The target is a phasin domain-containing protein from Hyphomicrobiales.

Target sequence: MSKKLKIVQTPATEMPAEVTQFAQNSVDQAQAAFDKASDLAHSNMQYVDAVAGAFKARAADIQLKAMEIAQTNMNSAFTYMRMAFAVKDPSEFLTLNQEFTRDQLAAYSRQASELTELSLRLAQETVKPAQESMLKSFGDLGKALAA

Starting binder: PRERVEEYVRKNPGEYADKLLEFYDYFEKAEDYFRKGRNFEAARVLREILREFPDLPPAPDFANHLLANL

Here is the predicted structure of the unmutated complex.
């Protein structure tokens, strides 16, 4: 009777260390997994913030270039028109029109090239690296799961 | 300058020359607004050029080109 009471008291009161240790290890493992998931989420958000910053910078470059292009084209048109008003005979007017057309085609070609280069730089600095990083992350996860 | 357009009008009197001088005055007004950074007013003058000089050869193309860049 006293031996069984002592044994009953001991098992019910002093749960085996193995069970307590398993419960603590389970809590510790859950906390570690949560901490790791939180770290990964934080790192991904920092990466997303960096990509957004690059996008804003490259978009501003495009906007500034577009404003420069507009200003250049406005100035060229006013200059051409002022020169056209100064022309005295038809042969000079024809020559002026031919020169303006050639110069504008060259300017449009250069302006298109500049805008294309800035657009490609935007894509290279924002979309492509972000897409490659996400594909790598999913690839690493897939390998881990497939094992 | 305006003086050269006036000389052309004096040497080539007619309806085309008179309209060309009127167009020149609108052209200067549009340029003045543009140089002062008053793009809304410049655009208004350019649209007036389209309305007032639709058949004056350089005017519609000039006004449309500038409006596309504003």
């Amino acid at each position: 009777m006293s031996k069984k009471l002592k044994i009953v008291q001991t098992p019910a009161t002093e749960m085996p260390a193995e069970v307590t240790q398993f419960a603590q290890n389970s809590v510790d493992q859950a906390q570690a997994a949560f901490d790791k998931a939180s770290d990964l989420a934080h790192s991904n958000m920092q990466y997303v913030d960096a990509v957004a910053g690059a996008f804003k910078a490259r978009a501003a470059d495009i906007q500034l270039k577009a404003m420069e292009i507009a200003q250049t084209n406005m100035n060229s048109a006013f200059t051409y028109m002022r020169m056209a008003f100064a022309v005295k005979d038809p042969s000079e007017f024809l020559t002026l029109n031919q020169e303006f057309t050639r110069d504008q085609l060259a300017a449009y070609s250069r302006q298109a090239s500049e805008l294309t280069e800035l657009s490609l730089r935007l894509a290279q600095e924002t979309v492509k690296p972000a897409q490659e990083s996400m594909l790598k992350s999913f690839g690493d996860l897939g390998k881990a799961l497939a094992a | 300058p305006r003086e050269r357009v006036e000389e052309y009008v004096r040497k080539n009197p007619g309806e085309y020359a008179d309209k060309l001088l009127e167009f020149y005055d609108y052209f200067e007004k549009a340029e003045d607004y543009f140089r002062k950074g008053r793009n809304f007013e410049a655009a208004r003058v350019l649209r007036e050029i389209l309305r007032e000089f639709p058949d004056l050869p350089p005017a519609p193309d000039f006004a449309n080109h500038l409006l596309a860049n504003l």

All structures and outcomes here are computed, with each verdict resting on a predicted interface rather than an experiment.

## Mutant 1

V9A+F34H+P58F ranks worse than the starting design, which remains the reference. The mutant cannot be placed reliably, so its contacts are unknown. In the reference, binder Phe34 on helix 2 covers target Gln71, Met74 and Phe78, loop residue Pro58 meets target Met81, and Val9 makes no lasting contact. The more polar histidine may suit Phe34's greasy patch less well.

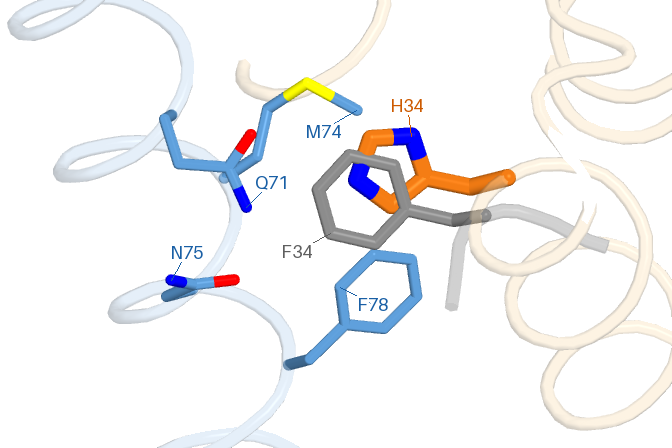
F34H beside target Gln71, Met74, Asn75 and Phe78, with the old side chain gray, the new one orange and target residues blue. In every panel, a dashed line is a polar contact in that particular model; the text follows the consensus of the predictions, so the two can differ.

## Mutant 2

A30M+E31Y is a poorer predicted binder, again with an uncertain placement. On helix 2, the reference's Ala30 grazes target Phe78, while its Glu31 lies against that ring and forms a salt bridge with target Arg82. Tyrosine cannot supply that charge, which may contribute.

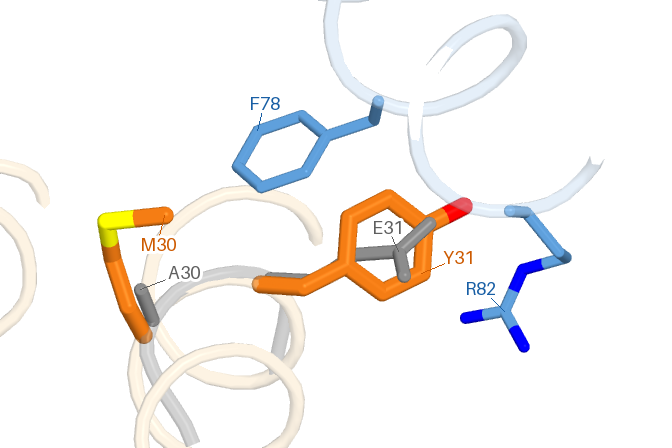
E31Y and A30M near target Phe78 and Arg82, with the mutant overlaid on the reference pose.

## Mutant 3

Y8F+L20W+P58M is predicted to bind far more tightly and becomes the reference. On binder helix 1, Tyr8 has no stable contact, whereas Phe8 settles against target Val87, Lys88, Pro90 and Phe93. Binder Asn12 also gains target Pro90. Trp20 on helix 2 keeps leucine's contact with target Phe85 and adds Met81 and Phe93, while binder Met58 reaches beyond target Met81 to Ala84 and Phe93.

All three new side chains converge on target Phe93, suggesting a shared hydrophobic cluster, though their separate contributions are unresolved.

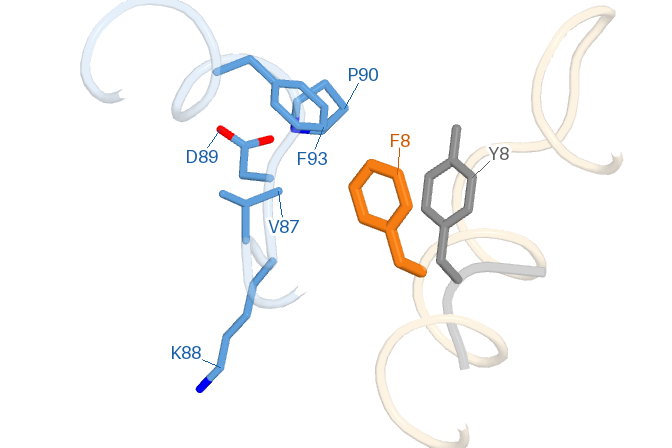
Y8F beside target Val87, Lys88, Asp89, Pro90 and Phe93.

## Mutant 4

A30I+E31Q+F62Y is far inferior by the score and yields no trustworthy complex. The edits enlarge binder Ala30 beside target Phe78, neutralize the partner of target Arg82, and add a hydroxyl to Phe62 on binder helix 4. That ring normally rests on nonpolar target Phe78 and Met81, where a hydroxyl could be costly to bury.

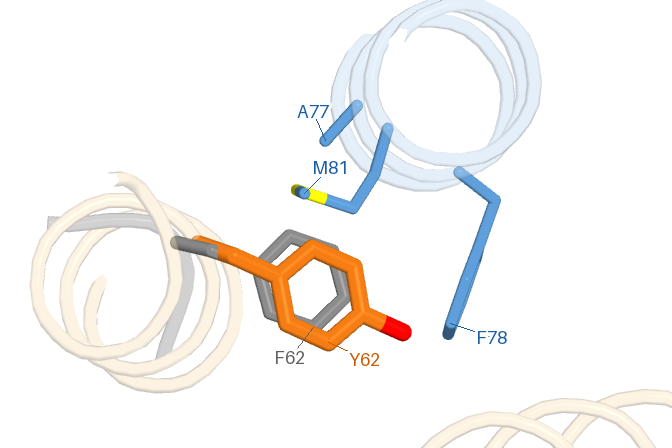
F62Y near target Ala77, Phe78 and Met81, with the mutant overlaid on the reference pose.

## Mutant 5

N69Q+L70M is predicted to boost binding, and both edits are carried forward. At the end of binder helix 4, Gln69 preserves asparagine's hydrogen bond to target Asn73 and its contact with Met74. The terminal Met70 touches target Met74, as leucine does, and binder Phe34 gains target Asn75. Longer, flexible side chains may fit more comfortably here, but the contacts change too little to explain the gain.

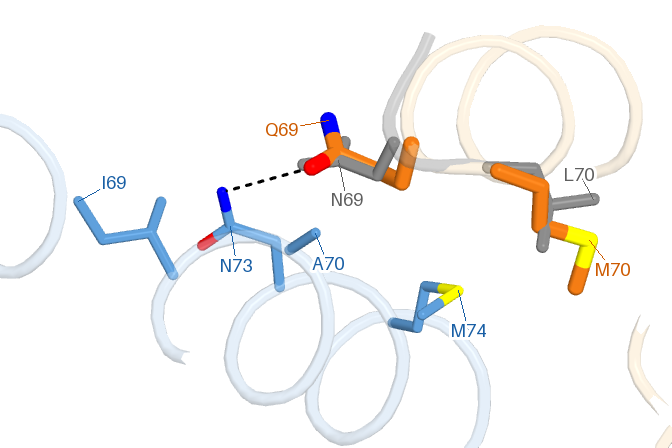
N69Q and L70M with target Ile69, Ala70, Asn73 and Met74.

## Mutant 6

P1D+A42L+A43K ranks better and takes over as the reference. None of the replaced residues holds a steady target contact. Now the binder's N-terminal Asp1 brushes target Arg82, Leu42 on helix 3 lightly meets target Met74 and Phe78, and Lys43 stays clear. Binder His65 also picks up target Phe100. Charge complementarity or firmer support for the binding helices could help, but these marginal contacts leave the cause unclear.

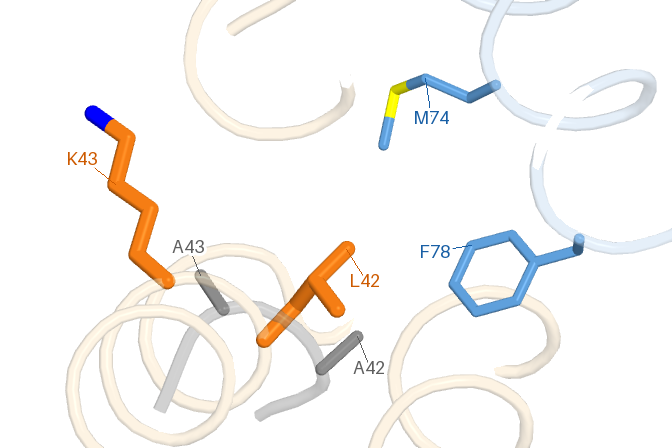
A42L and A43K with target Met74 and Phe78.

## Mutant 7

E28F+F62L+L66I is predicted to diminish binding sharply. In the reference, Glu28 on binder helix 2 also forms a salt bridge with target Arg82, whereas Phe28 finds no partner. Binder Leu62 retains target Ala77 and Met81 but loses Phe78. Ile66 on helix 4 keeps leucine's contacts with target Met74, Ala77 and Phe78, although binder Met70 leaves Met74. The lost charge pair and aromatic contact are both plausible costs.

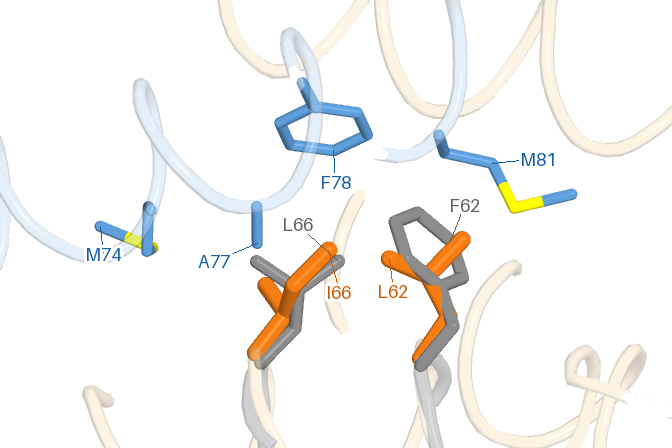
L66I and F62L against target Met74, Ala77, Phe78 and Met81.

## Mutant 8

D1L+R4Y+F8Y is a poorer predicted binder. Binder Leu1 now reaches target Arg82, Phe85 and Ala86. On helix 1, Tyr4 keeps arginine's contact with target Ala86, adds Phe85 and hydrogen-bonds to the backbone of Ala86 and Val87. However, binder Tyr8 gives up the entire patch held by Phe8, while Asn12 loses target Pro90 and Trp20 loses target Phe93. The new contacts apparently cannot compensate.

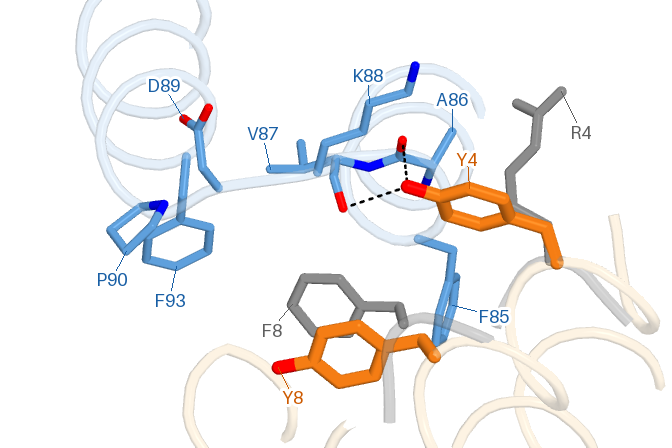
R4Y and F8Y along target Phe85 through Pro90, with Phe93.

## Mutant 9

F8Y+L66A+Q69A ranks far worse. Binder Tyr8 again disengages, and Asn12 leaves target Pro90. Binder Ala66 keeps only target Met74, abandoning Ala77 and Phe78, while Ala69 loses target Ala70 and the hydrogen bond to Asn73. Binder Leu42 and His65 gain target Met74 and Ala77, respectively, but thinning both ends of the interface probably outweighs this.

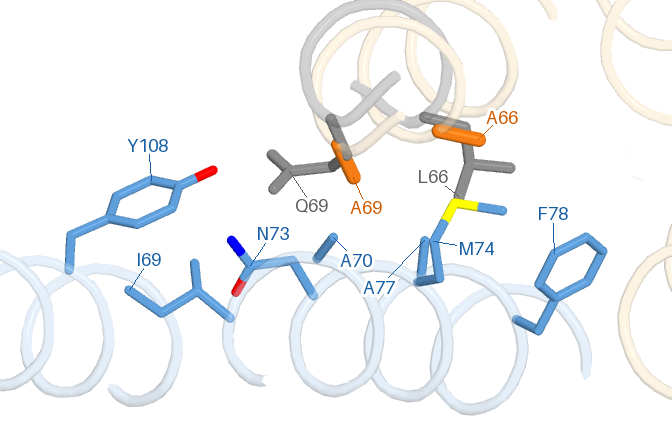
Q69A and L66A near target Ala70, Asn73, Met74, Ala77 and Phe78.

## Mutant 10

Y24I+F34M is predicted to bind much more weakly. Ile24 on binder helix 2 still meets target Phe85, and Met34 keeps target Gln71, Met74 and Phe78, losing only Asn75. Farther away, binder Phe8 slips off target Lys88, Asp89 and Pro90, while His65 gains target Ala77 and a hydrogen bond to Asn73's backbone. Replacing two broad rings may shift how the binder sits, even though most local partners survive.

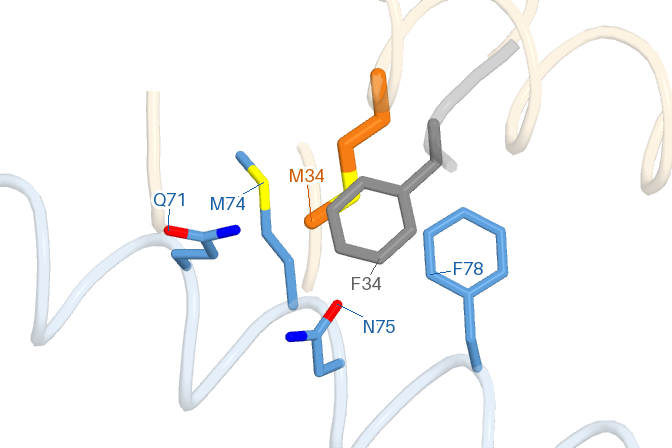
F34M beside target Gln71, Met74, Asn75 and Phe78.

## Mutant 11

F34K+M70Y is a far poorer predicted binder, with no dependable binding geometry. Both replaced binder residues touch target Met74 in the reference. Lysine would bring a charge to the largely nonpolar site of binder Phe34, and tyrosine a rigid ring to the terminus. Either could be disruptive, although every replacement of Phe34 so far accompanies a decline.

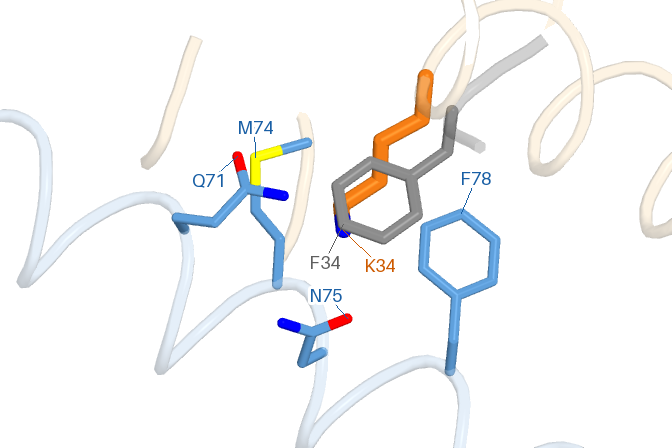
F34K near target Gln71, Met74, Asn75 and Phe78, with the mutant overlaid on the reference pose.

## Mutant 12

With F8E+M58L+F62Y, the design ranks much worse. Binder Glu8 fails to hold the target loop, and the contacts of Asn12 with target Pro90 and Trp20 with target Phe93 disappear. Binder Leu58 keeps target Phe93 but not Met81 or Ala84. Binder Tyr62 trades target Phe78 for Phe100. Together, these changes seem to loosen the cluster around Phe93 and the center of the interface.

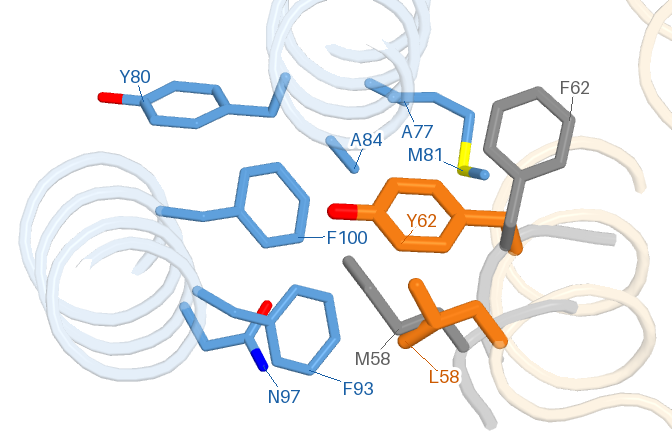
F62Y and M58L with target Ala77, Met81, Ala84, Phe93 and Phe100.

## Mutant 13

M58P+H65L+Q69N is inferior by the score. Binder Pro58 touches only target Met81, surrendering Ala84 and Phe93, although Trp20 picks up Ala84. Leu65 on binder helix 4 keeps target Phe100 and exchanges Gln104 for Ala77. Binder Asn69 retains all of glutamine's partners and its hydrogen bond, so proline's shorter reach is the more visible possible cause.

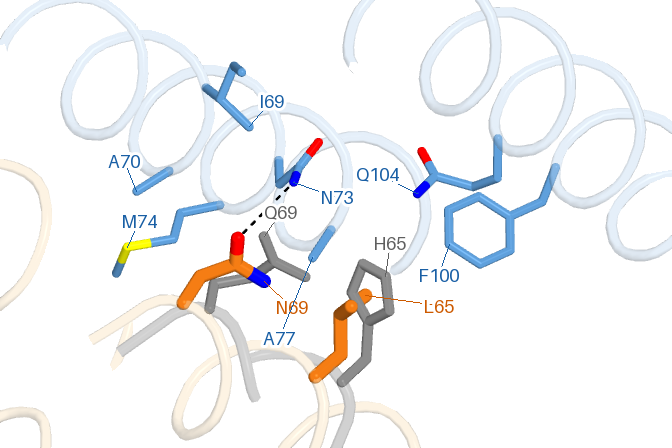
Q69N and H65L near target Ala70, Asn73, Met74, Ala77, Phe100 and Gln104.

## Mutant 14

F8Y+M70L is predicted to diminish binding. Binder Leu70 still touches target Met74, but Tyr8 loses target Val87 through Pro90 and Phe93, and Asn12 again loses Pro90. This points toward position 8 without fully isolating it. Tyrosine adds only a hydroxyl, which may be too polar or too bulky for the spot that phenylalanine fills.

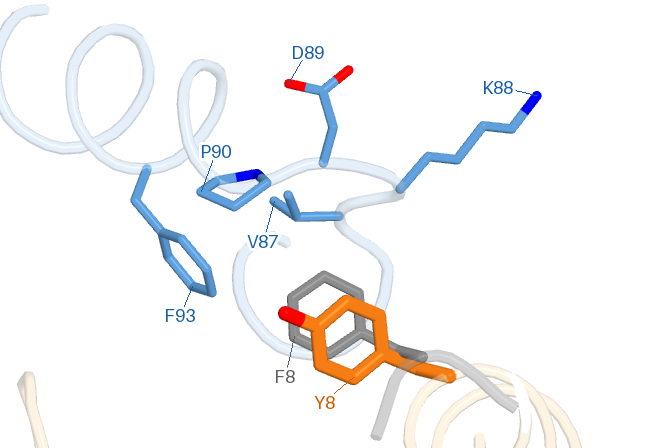
F8Y beside target Val87, Lys88, Asp89, Pro90 and Phe93.

## Mutant 15

F8Y+A30I+L66F ranks far worse, and its position on the target is unresolved. Besides restoring binder Tyr8, it enlarges Ala30 and Leu66, both of which touch target Phe78 in the reference. Crowding around that ring is possible, but there are no reliable contacts to confirm it.

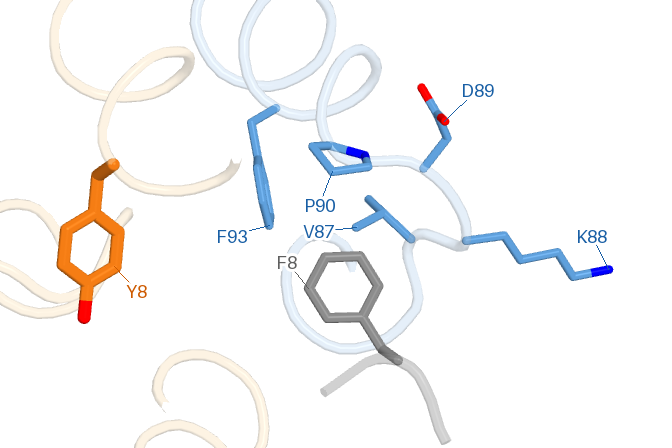
F8Y near target Val87 through Pro90 and Phe93, with the mutant overlaid on the reference pose.

## Mutant 16

W20M+L42W+F62Y is predicted to weaken binding greatly, and no convincing arrangement emerges. It removes the binder's Trp20 ring, which spans target Met81, Phe85 and Phe93, and puts a large ring where Leu42 skims target Met74 and Phe78. Binder Tyr62 again accompanies a large drop, consistent with an unwelcome hydroxyl near target Phe78, though it is never tested alone.

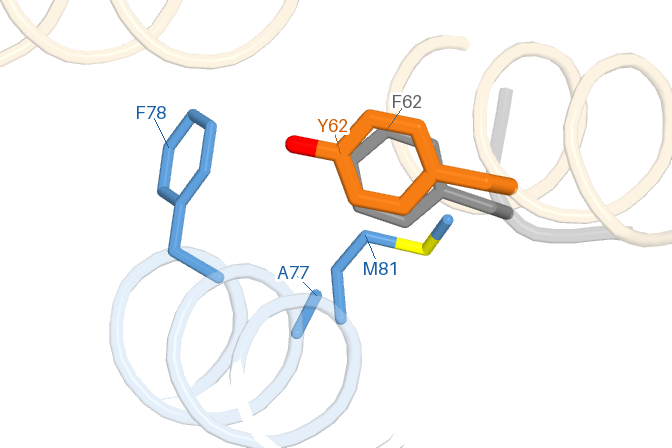
F62Y with target Ala77, Phe78 and Met81.

## Mutant 17

R4Y+A30L ranks about level with the reference and is not kept. Binder Tyr4 touches target Ala86 and Val87 and hydrogen-bonds to their backbone, while Leu30 meets target Phe78 as alanine does. Binder Trp20 gains target Ala84, and Leu66 loses target Ala77. Position 30 can evidently hold a larger side chain in this setting, so size alone does not explain the earlier declines involving it.

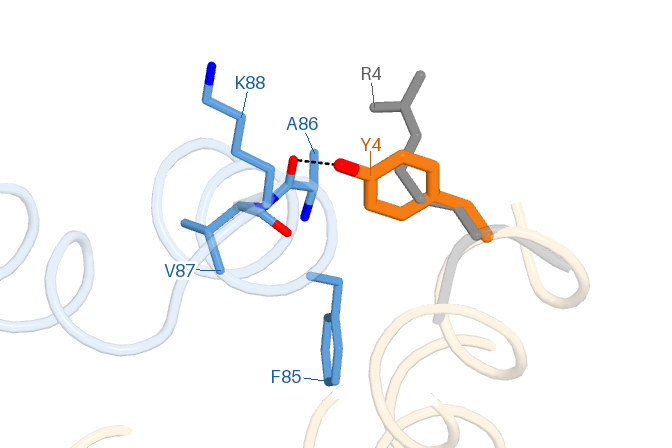
R4Y beside target Phe85, Ala86, Val87 and Lys88.

## Mutant 18

R4K+F8Y+H65K is predicted to bind more weakly. Binder Lys4 lets go of target Ala86, and Lys65 loses target Phe100 and only skims Gln104. Binder Tyr8 once more leaves the target loop, with Asn12 losing Pro90. Each edit removes contacts, so the cost may be shared.

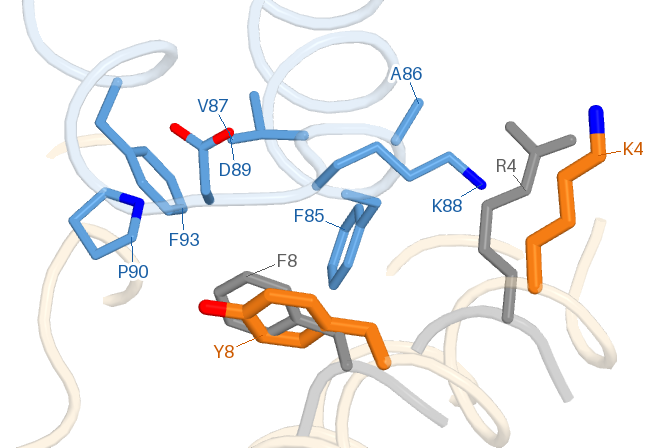
F8Y and R4K along target Phe85 through Pro90, with Phe93.

## What the predictions favor

The best design is mutant 6, which carries P1D+Y8F+L20W+A42L+A43K+P58M+N69Q+L70M and ranks far better than the start, with a confidently predicted interface.

Final binder: DRERVEEFVRKNPGEYADKWLEFYDYFEKAEDYFRKGRNFELKRVLREILREFPDLPMAPDFANHLLAQM

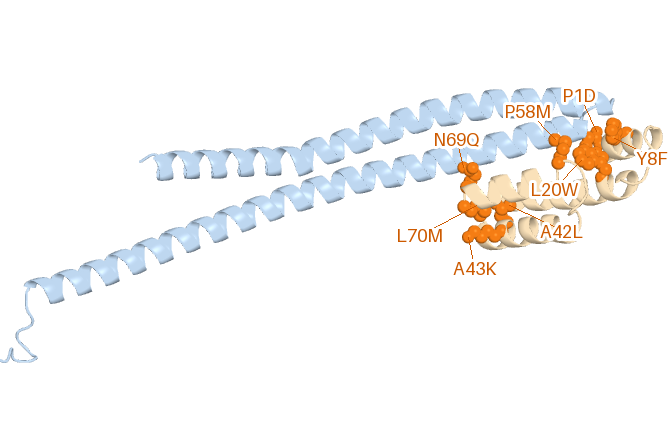
The final complex, with the target pale blue, the binder pale orange and side chains that differ from the start as orange spheres.

The predictions favor a long hydrophobic face over target Met74, Phe78, Met81 and Phe85. Binder Phe23, Tyr24, Phe27, Phe34 and Phe62 supply its rings, with Leu66 alongside. Phe23 and Phe27 are never varied, so their importance is inferred from contacts alone. The largest gain comes from extending this face to target Phe93 and the Val87 to Pro90 stretch, using Phe8, Trp20 and the long, flexible Met58 together.

At the edges, the favored design pairs acidic Glu28 and Glu31 with target Arg82, offers the Gln69 amide to target Asn73, and sets His65 against target Phe100 and Gln104. Binder positions 4 and 30 appear to have some latitude, although extra backbone hydrogen bonds from Tyr4 bring no net predicted gain.

Since every mutant combines edits, the cautions are patterns rather than isolated effects. The predictions disfavor tyrosine or glutamate at binder position 8, tyrosine or leucine at 62, replacing the rings at 20, 24 or 34, shortening the reach of 58 or 66, and removing either glutamate facing target Arg82.